The binder covered a patch of the lipoyl(octanoyl) transferase LipB from Alphaproteobacteria where helix, strand and loop residues come together. Lysine and arginine side chains lie there among aliphatic residues and a tryptophan. The binder was a nanobody, numbered here sequentially along its chain, as is the target. Every structure and binding effect described here was predicted by computation, and none was measured.

Target sequence: MFWPAAGSAPVEWVVAEGLLGYDEAVAEMERRAGLIADGLAPERVWLVEHPPLYTAGTSAKDEDLIAPERFPVHRSGRGGQYTYHGPGQRVAYVMLDLKRREPDLRRFVAALEAWLIDTLDAFNVRGERREDRVGVWVRRPEKAPDAEDKIAAIGIRVRRWVSFHGISLNVEPDLAHFSGIVPCG

Starting nanobody: EVQLAESGGGLVEPGGSLRLSCAASGRTSSIDDMGWGRQAPGKQRELVATIFSDGDTYYVDSVKGRFTISRDNAKNTVYLQMNSLKPEDTAVYYCNAINDRGSGIQLSSWGQGTQVTVSS

Backbone model:
Amino acid sequence: MFWPAAGSAPVEWVVAEGLLGYDEAVAEMERRAGLIADGLAPERVWLVEHPPLYTAGTSAKDEDLIAPERFPVHRSGRGGQYTYHGPGQRVAYVMLDLKRREPDLRRFVAALEAWLIDTLDAFNVRGERREDRVGVWVRRPEKAPDAEDKIAAIGIRVRRWVSFHGISLNVEPDLAHFSGIVPCG
Amino acid sequence: EVQLAESGGGLVEPGGSLRLSCAASGRTSSIDDMGWGRQAPGKQRELVATIFSDGDTYYVDSVKGRFTISRDNAKNTVYLQMNSLKPEDTAVYYCNAINDRGSGIQLSSWGQGTQVTVSS
């Protein structure tokens, strides 16, 4: 599912330098997704970081935005509610043409989760899927026996069978992970 | 959740026609796009045709000009008129819907499939 049919053009991997503005990123990924849908540009995985900001997904409710003046707020076409982006969080915008693959969004999302789990394993972090929710979690028994943190979020949108938006991964560990062994105690 | 029920498959000679139908039930208000895919023996499922929420359409190149997709939104039903059928059109045809669940990622739903066999 994640990889294209044999003979397909390779996926372009691009790393943005520095912090990228959110509106600029949305405009570029929508432009690229449209070109991909028409067969006029290669598929792309685009690795970025954003300055501090909030985004409001399609399910966002106005009452969930408690401090609207703290960071800029952007409306987004992705599914979900409010979220935060900022330095120390890696965002991968995934623009892949599902017409070139088995066209199953659930399997596509599962493949993204598997890729994230494999990536985390390379850094000796065990990520886990949950059957009832999208994303990747790590267990946090030092906080409580059943505690867990969401280390990666997936917010994919599909238009004309081309994906856009993507995943976010907290590359800088939550400092609370280490504060249980660090001098705040 | 959306359930999809296909009908209209069968055995037909080369050059013949078939009309497939697919009725959606369940949470049909969440459906954006509807369409058809097919899986020939030993092959991966491929998209055949999609009708998007704005009425625009997509067809795979091998069926352009021969197949026509249409949609009756009041009945939550999608149709595939297949004309000038060729032996290479032989496959199980699956109905597809893309659903916006509102609280998360979009999902694709697939039906159980209907067999189309084009053979002399």
């Amino acid at each position: 599912m994640f990889w294209p049919a044999a003979g397909s053009a390779p996926v372009e991997w691009v790393v943005a330098e520095g912090l990228l503005g959110y509106d600029e990123a949305v405009a570029e990924m929508e432009r690229r997704a449209g070109l991909i849908a028409d067969g006029l540009a290669p598929e792309r995985v685009w690795l970025v970081e954003h300055p501090p900001l909030y985004t409001a997904g399609t399910s966002a409710k106005d009452e969930d935005l408690i401090a609207p003046e703290r960071f800029p707020v952007h409306r987004s076409g992705r599914g979900g509610q409010y979220t935060y982006h900022g330095p120390g969080q890696r965002v991968a915008y995934v623009m892949l043409d599902l017409k070139r693959r088995e066209p199953d969004l659930r399997r596509f999302v599962a493949a993204l989760e598997a890729w994230l789990i494999d990536t985390l394993d390379a850094f000796n972090v065990r990520g886990e899927r949950r059957e009832d929710r999208v994303g990747v979690w790590v267990r946090r028994p030092e906080k409580a026996p059943d505690a867990e943190d969401k280390i990666a979020a997936i917010g994919i949108r599909v238009r004309r069978w081309v994906s856009f938006h993507g995943i976010s991964l907290n590359v800088e560990p939550d400092l609370a992970h280490f504060s249980g062994i660090v001098p705040c105690g | 959740e959306v359930q999809l029920a296909e009908s209209g498959g069968g055995l037909v000679e080369p050059g013949g026609s078939l009309r497939l139908s697919c009725a959606a039930s369940g949470r049909t208000s969440s459906i954006d796009d509807m369409g058809w895919g097919r899986q020939a023996p030993g092959k991966q499922r491929e998209l055949v045709a999609t009708i998007f929420s704005d009425g625009d359409t997509y067809y795979v190149d091998s069926v352009k000009g021969r197949f026509t997709i249409s949609r009756d939104n009041a009945k939550n039903t999608v149709y595939l008129q297949m004309n000038s059928l060729k032996p290479e059109d032989t496959a199980v045809y699956y109905c597809n819907a893309i659903n916006d669940r509102g609280s998360g990622i979009q999902l694709s739903s697939w039906g159980q499939g209907t067999q189309v066999t084009v053979s002399s």

At the outset, CDR2 lay against the target's Lys99, Arg160 and Trp161, while CDR3 reached its Leu105, Val134, Arg157 and Val158. Each mutant was built from, and compared with, the best design so far, called the reference.

The substitution I105L altered a CDR3 isoleucine that rested on the target's Val134. The mutant was predicted to bind more tightly and became the reference. The leucine only grazed the target's Gly79, and the backbone of binder Gly102 lost its hydrogen bond to target Ser59, so the contacts did not explain the gain.

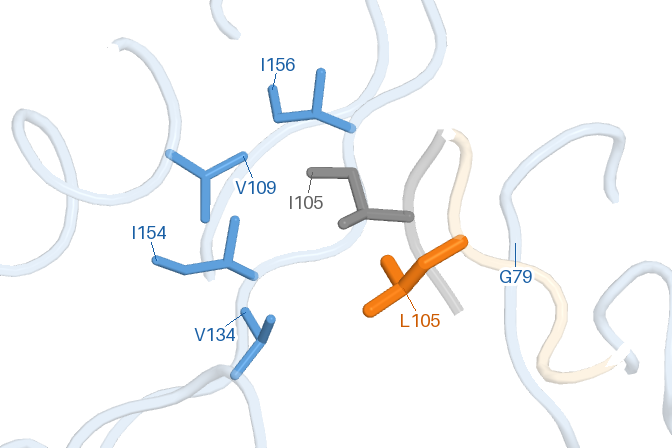
I105L near target Gly79, Val134 and Ile156, with the old side chain gray, the new one orange and target residues blue. Only one of the repeated predictions is pictured each time, with dashes for its possible hydrogen bonds; the discussion ignores those that don't recur across predictions.

N96K replaced a CDR3 asparagine lying against the target's Trp161. Predicted binding deteriorated sharply, and no reliable complex emerged. A long, charged lysine probably could not be accommodated beside the indole ring.

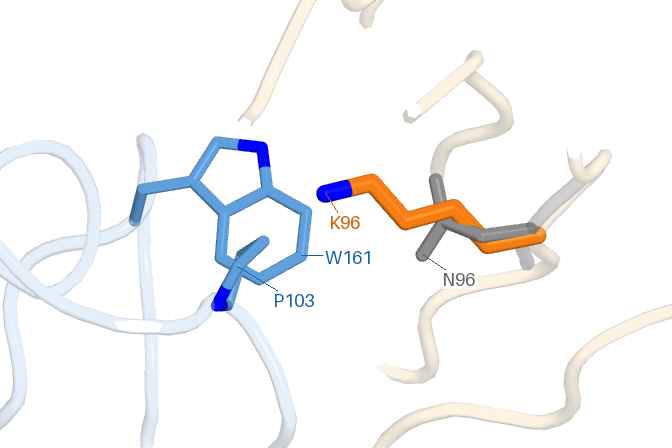
N96K, laid onto the earlier pose, with target Pro103 and Trp161.

I98H changed another CDR3 neighbor of target Trp161. In silico, affinity fell steeply. The nanobody could not be placed with confidence, suggesting that a flat, polar imidazole was a poor stand-in for an aliphatic side chain against this ring.

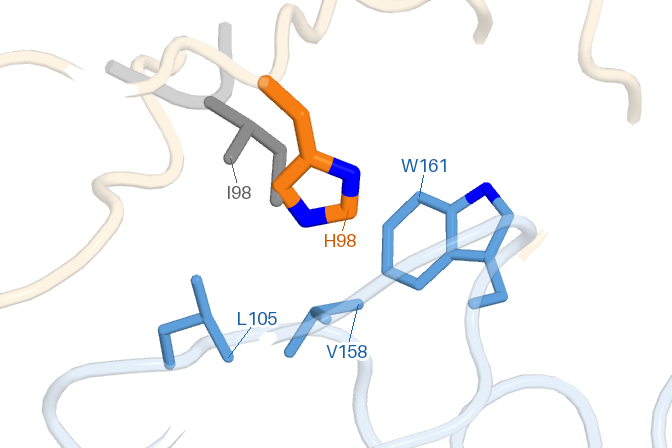
I98H with target Leu105, Val158 and Trp161.

In CDR2, Asp56 leaned on the target's Arg160 and formed a salt bridge with it. When D56W was tried, modelled binding dropped heavily, leaving no trustworthy pose. The charge was gone, but the bulk of tryptophan may have been the greater difficulty.

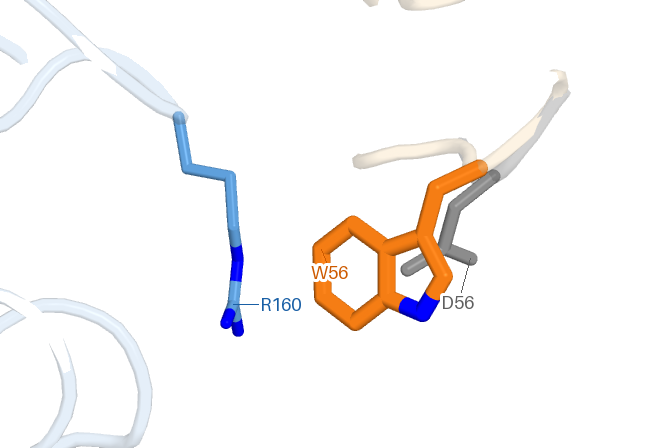
D56W beside target Arg160.

R101E and S103D were introduced together in CDR3. Arg101 had no steady partner, while Ser103 made backbone hydrogen bonds to the target's Ser59 and Gly80. The computed complex was tighter, and both substitutions entered the reference. Glu101 merely brushed target Arg106, and Asp103 target Gly80. Elsewhere, however, binder Gly104 and Gln106 now paired backbone to backbone with target Ile156, and binder Ile98 reached target Leu105. Added negative charge may have helped the loop settle on this basic surface, although neither substitution was tested alone.

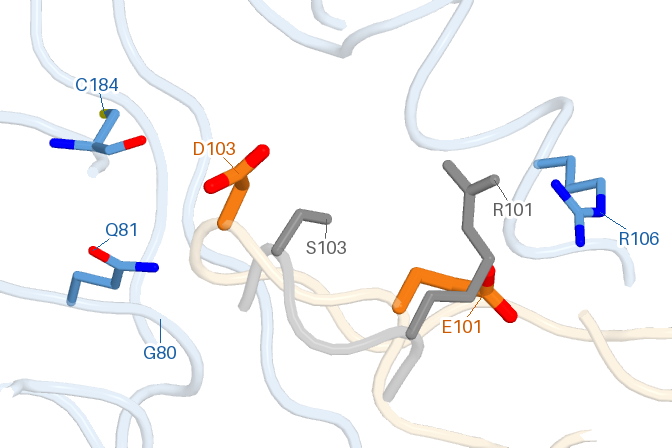
R101E and S103D with target Gly80, Gln81 and Arg106, the old binder laid onto the new pose.

D103Q was combined with Q106V. Binder Asp103 scarcely met target Gly80, whereas Gln106 lay along target Arg157 and hydrogen-bonded to the backbones of Ile156 and Val158. Predicted binding worsened greatly, with no dependable pose. Valine has neither the reach nor the amide of glutamine, a plausible cause, though the change at position 103 could also have contributed.

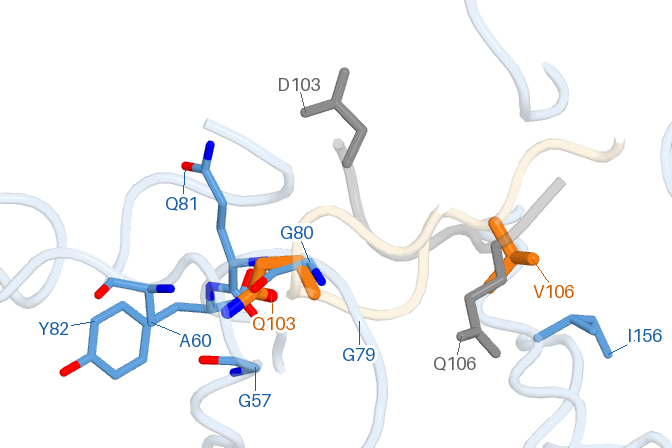
D103Q and Q106V, laid onto the earlier pose, with target Gly79, Gly80 and Ile156.

D56S and L107F changed the CDR2 partner of target Arg160 and a CDR3 leucine nestled against target Arg106 and Val109. Computed affinity was lower. Ser56 found no steady partner, and Phe107 only skimmed target Leu105. The backbone pairing with target Ile156 disappeared, as did the contact of binder Ile98 with target Leu105. The rigid ring may have displaced CDR3, but its effect could not be separated from that of the serine.

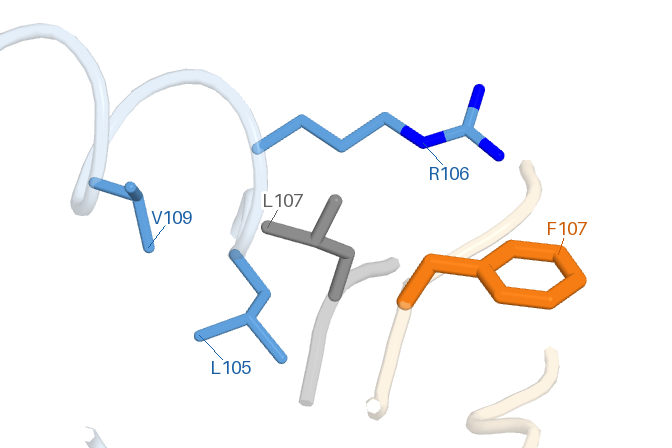
L107F with target Leu105, Arg106 and Val109.

S108W replaced a CDR3 serine that sat against target Leu105, hydrogen-bonded to that residue's backbone and used its own backbone to bond to target Arg106. Binding fell sharply in the model, and no convincing complex formed. So close an approach to the target's main chain probably left no room for an indole.

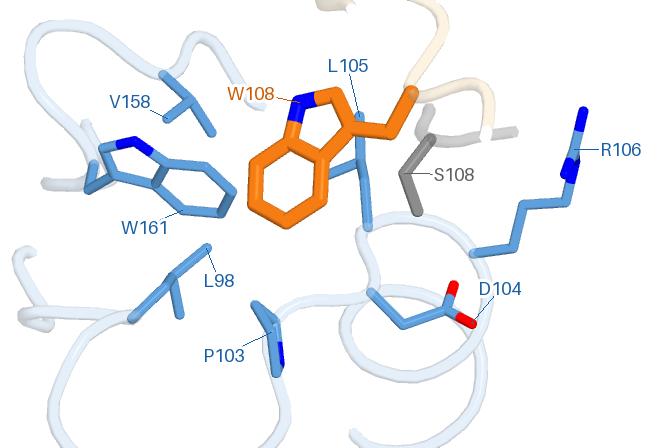
S108W with target Pro103, Leu105, Arg106 and Trp161.

D54N neutralized a CDR2 aspartate that formed a salt bridge with target Arg160. The mutant was predicted to bind about as tightly as the reference, which was retained. Asn54 had no steady contact, and binder Asp56 lost its salt bridge to Arg160 as well. These charge pairs therefore seemed to contribute little, as is common where water competes for them. That favored bulk as the explanation for D56W.

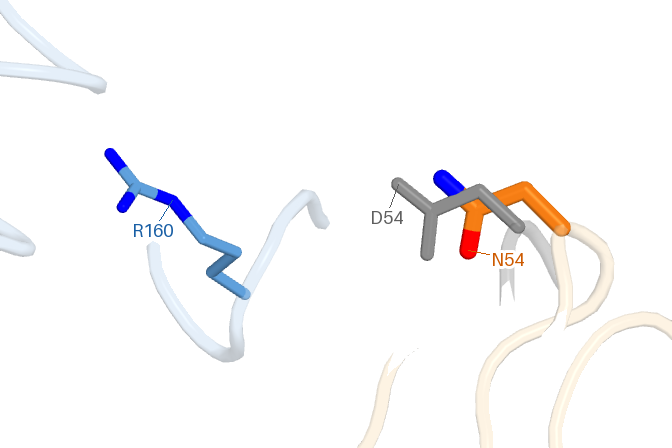
D54N beside target Arg160.

N99T and S109A altered peripheral CDR3 residues: Asn99 had no steady target contact, and Ser109 just reached target Arg106. Predicted binding improved, and the pair was carried forward. Neither new residue engaged the target steadily, so the contacts offered no explanation. An effect on the conformation of the loop was possible.

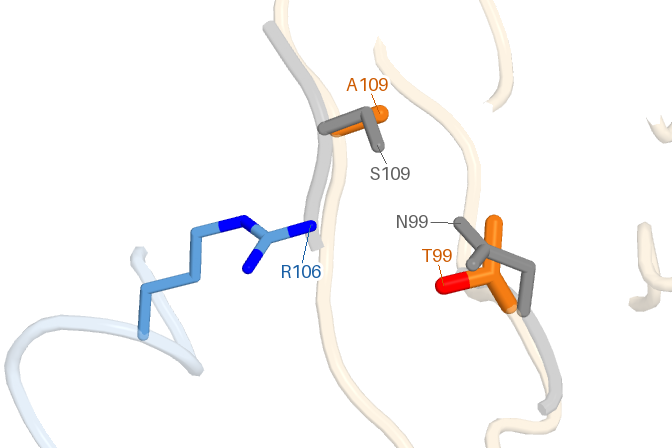
N99T and S109A with target Arg106.

I98V and S108G shortened two CDR3 side chains. Ile98 by now touched the target's Leu105, Val158 and Trp161, and Ser108 was hydrogen-bonded to its Leu105 and Arg106. In silico, affinity declined greatly, and the pose became uncertain. Reduced hydrophobic contact, loss of the hydroxyl or the flexibility of glycine could each have been responsible.

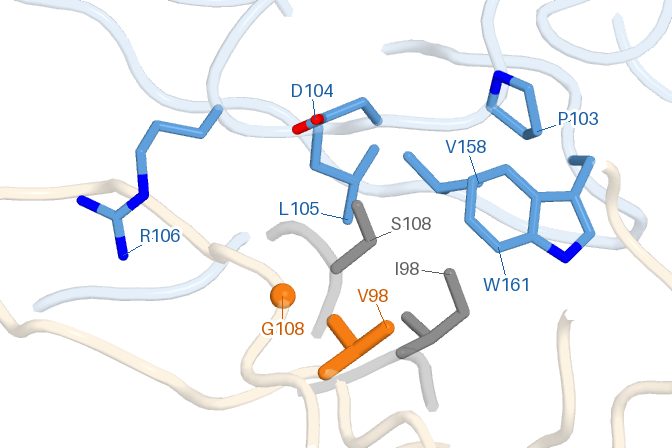
I98V and S108G with target Leu105, Arg106, Val158 and Trp161.

L105R changed the binder's Leu105, which in the current reference rested on target Val134. Modelled binding dropped markedly. The arginine made only glancing contact with target Gly79, the backbone pairing with target Ile156 was lost, and binder Leu107 left target Arg106. A site that accepted isoleucine and leucine was probably too nonpolar for a guanidinium group.

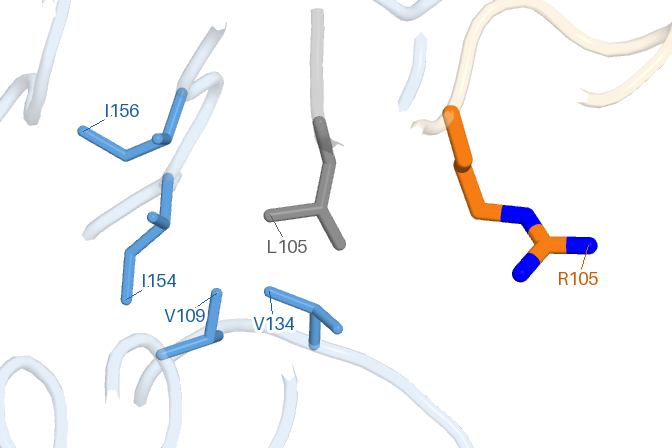
L105R with target Val109, Val134, Ile154 and Ile156.

I98V was next paired with L107N, changing the residue against target Leu105, Val158 and Trp161 and the one against target Arg106 and Val109. The complex was predicted to be much weaker. Val98 kept only Trp161, and Asn107 lightly touched target Leu105 and Arg106. Binder Gln106 gained contact with target Val158, but Thr50 and Phe52 no longer pressed on target Trp161, and Gly104 lost its bond to target Ile156. Both substitutions removed nonpolar surface, and either might have loosened the fit.

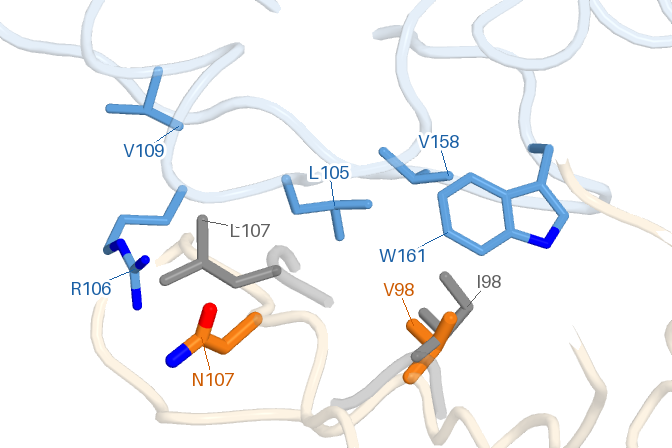
I98V and L107N with target Leu105, Val109, Val158 and Trp161.

L107G, made alone, removed the side chain that covered target Arg106 and Val109. Predicted binding deteriorated severely. Gly107 hardly reached target Leu105. Binder Asp100 lost its salt bridge to target Arg157, Gly104 its bond to target Ile156, and binder Leu105 its contact with target Val134. Leu107 thus appeared to brace much of CDR3, consistent with the results for the mutants carrying phenylalanine or asparagine there.

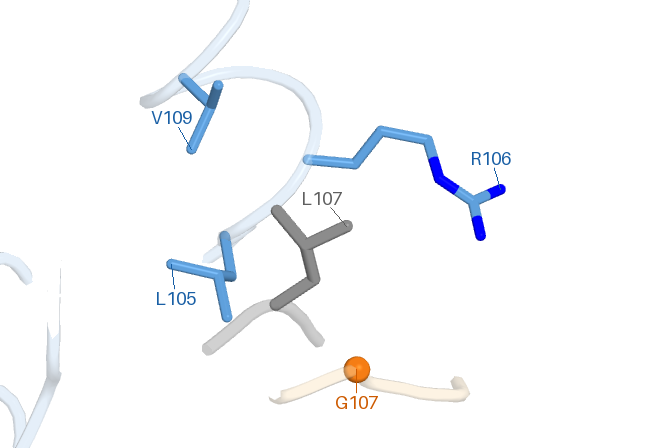
L107G with target Leu105, Arg106 and Val109.

I98F was combined with D103T. Binder Ile98 fitted against target Leu105, Val158 and Trp161, while Asp103 lightly contacted the target's Arg78 to Gly80, Ile154 and Gly155. Computed affinity was far lower, and no reliable pose was found. Phenylalanine may have crowded a site suited to isoleucine, although a cost from the threonine could not be excluded.

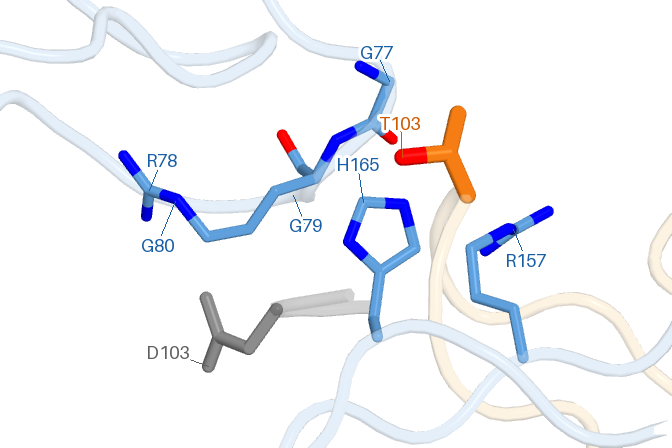
D103T, laid onto the earlier pose, with target Arg78, Gly79, Gly80 and Arg157.

The best design overall carried N99T, R101E, S103D, I105L and S109A. It was predicted to bind far better than the starting nanobody, with a confidently modelled interface.

Final nanobody: EVQLAESGGGLVEPGGSLRLSCAASGRTSSIDDMGWGRQAPGKQRELVATIFSDGDTYYVDSVKGRFTISRDNAKNTVYLQMNSLKPEDTAVYYCNAITDEGDGLQLSAWGQGTQVTVSS

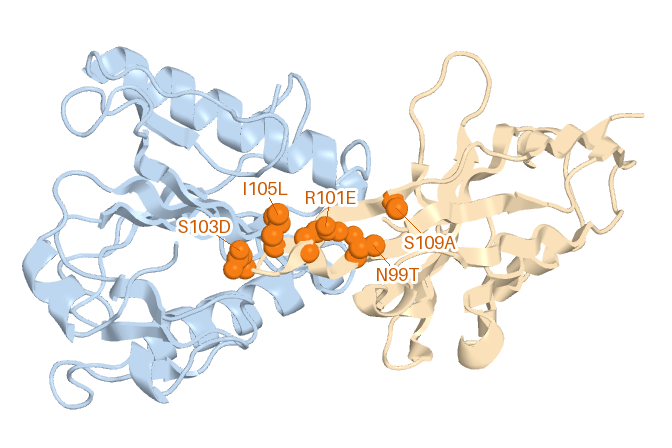
The final complex, with the target pale blue, the binder pale orange and side chains that differ from the start as orange spheres.

For this target, the predictions favored a CDR3 held by aliphatic side chains: Ile98 against the target's Leu105, Val158 and Trp161, binder Leu105 against target Val134, and Leu107 against target Arg106 and Val109. They also favored backbone pairing of binder Gly104 and Gln106 with target Ile156, and retention of the Gln106 amide and the small hydroxyl side chain of Ser108. Around this core, binder Leu47, Thr50 and Phe52 enclosed target Trp161, Asp100 paired with target Arg157, and Trp110 met target Pro103, though these positions were not varied. Acidic residues at binder positions 101 and 103 were favored as a pair, whereas salt bridges to target Arg160 appeared dispensable. The changes to avoid, by these predictions, were positive charge at binder positions 96 and 105, tryptophan at 56 and 108, and departures from the size and nonpolar character of Ile98 and Leu107.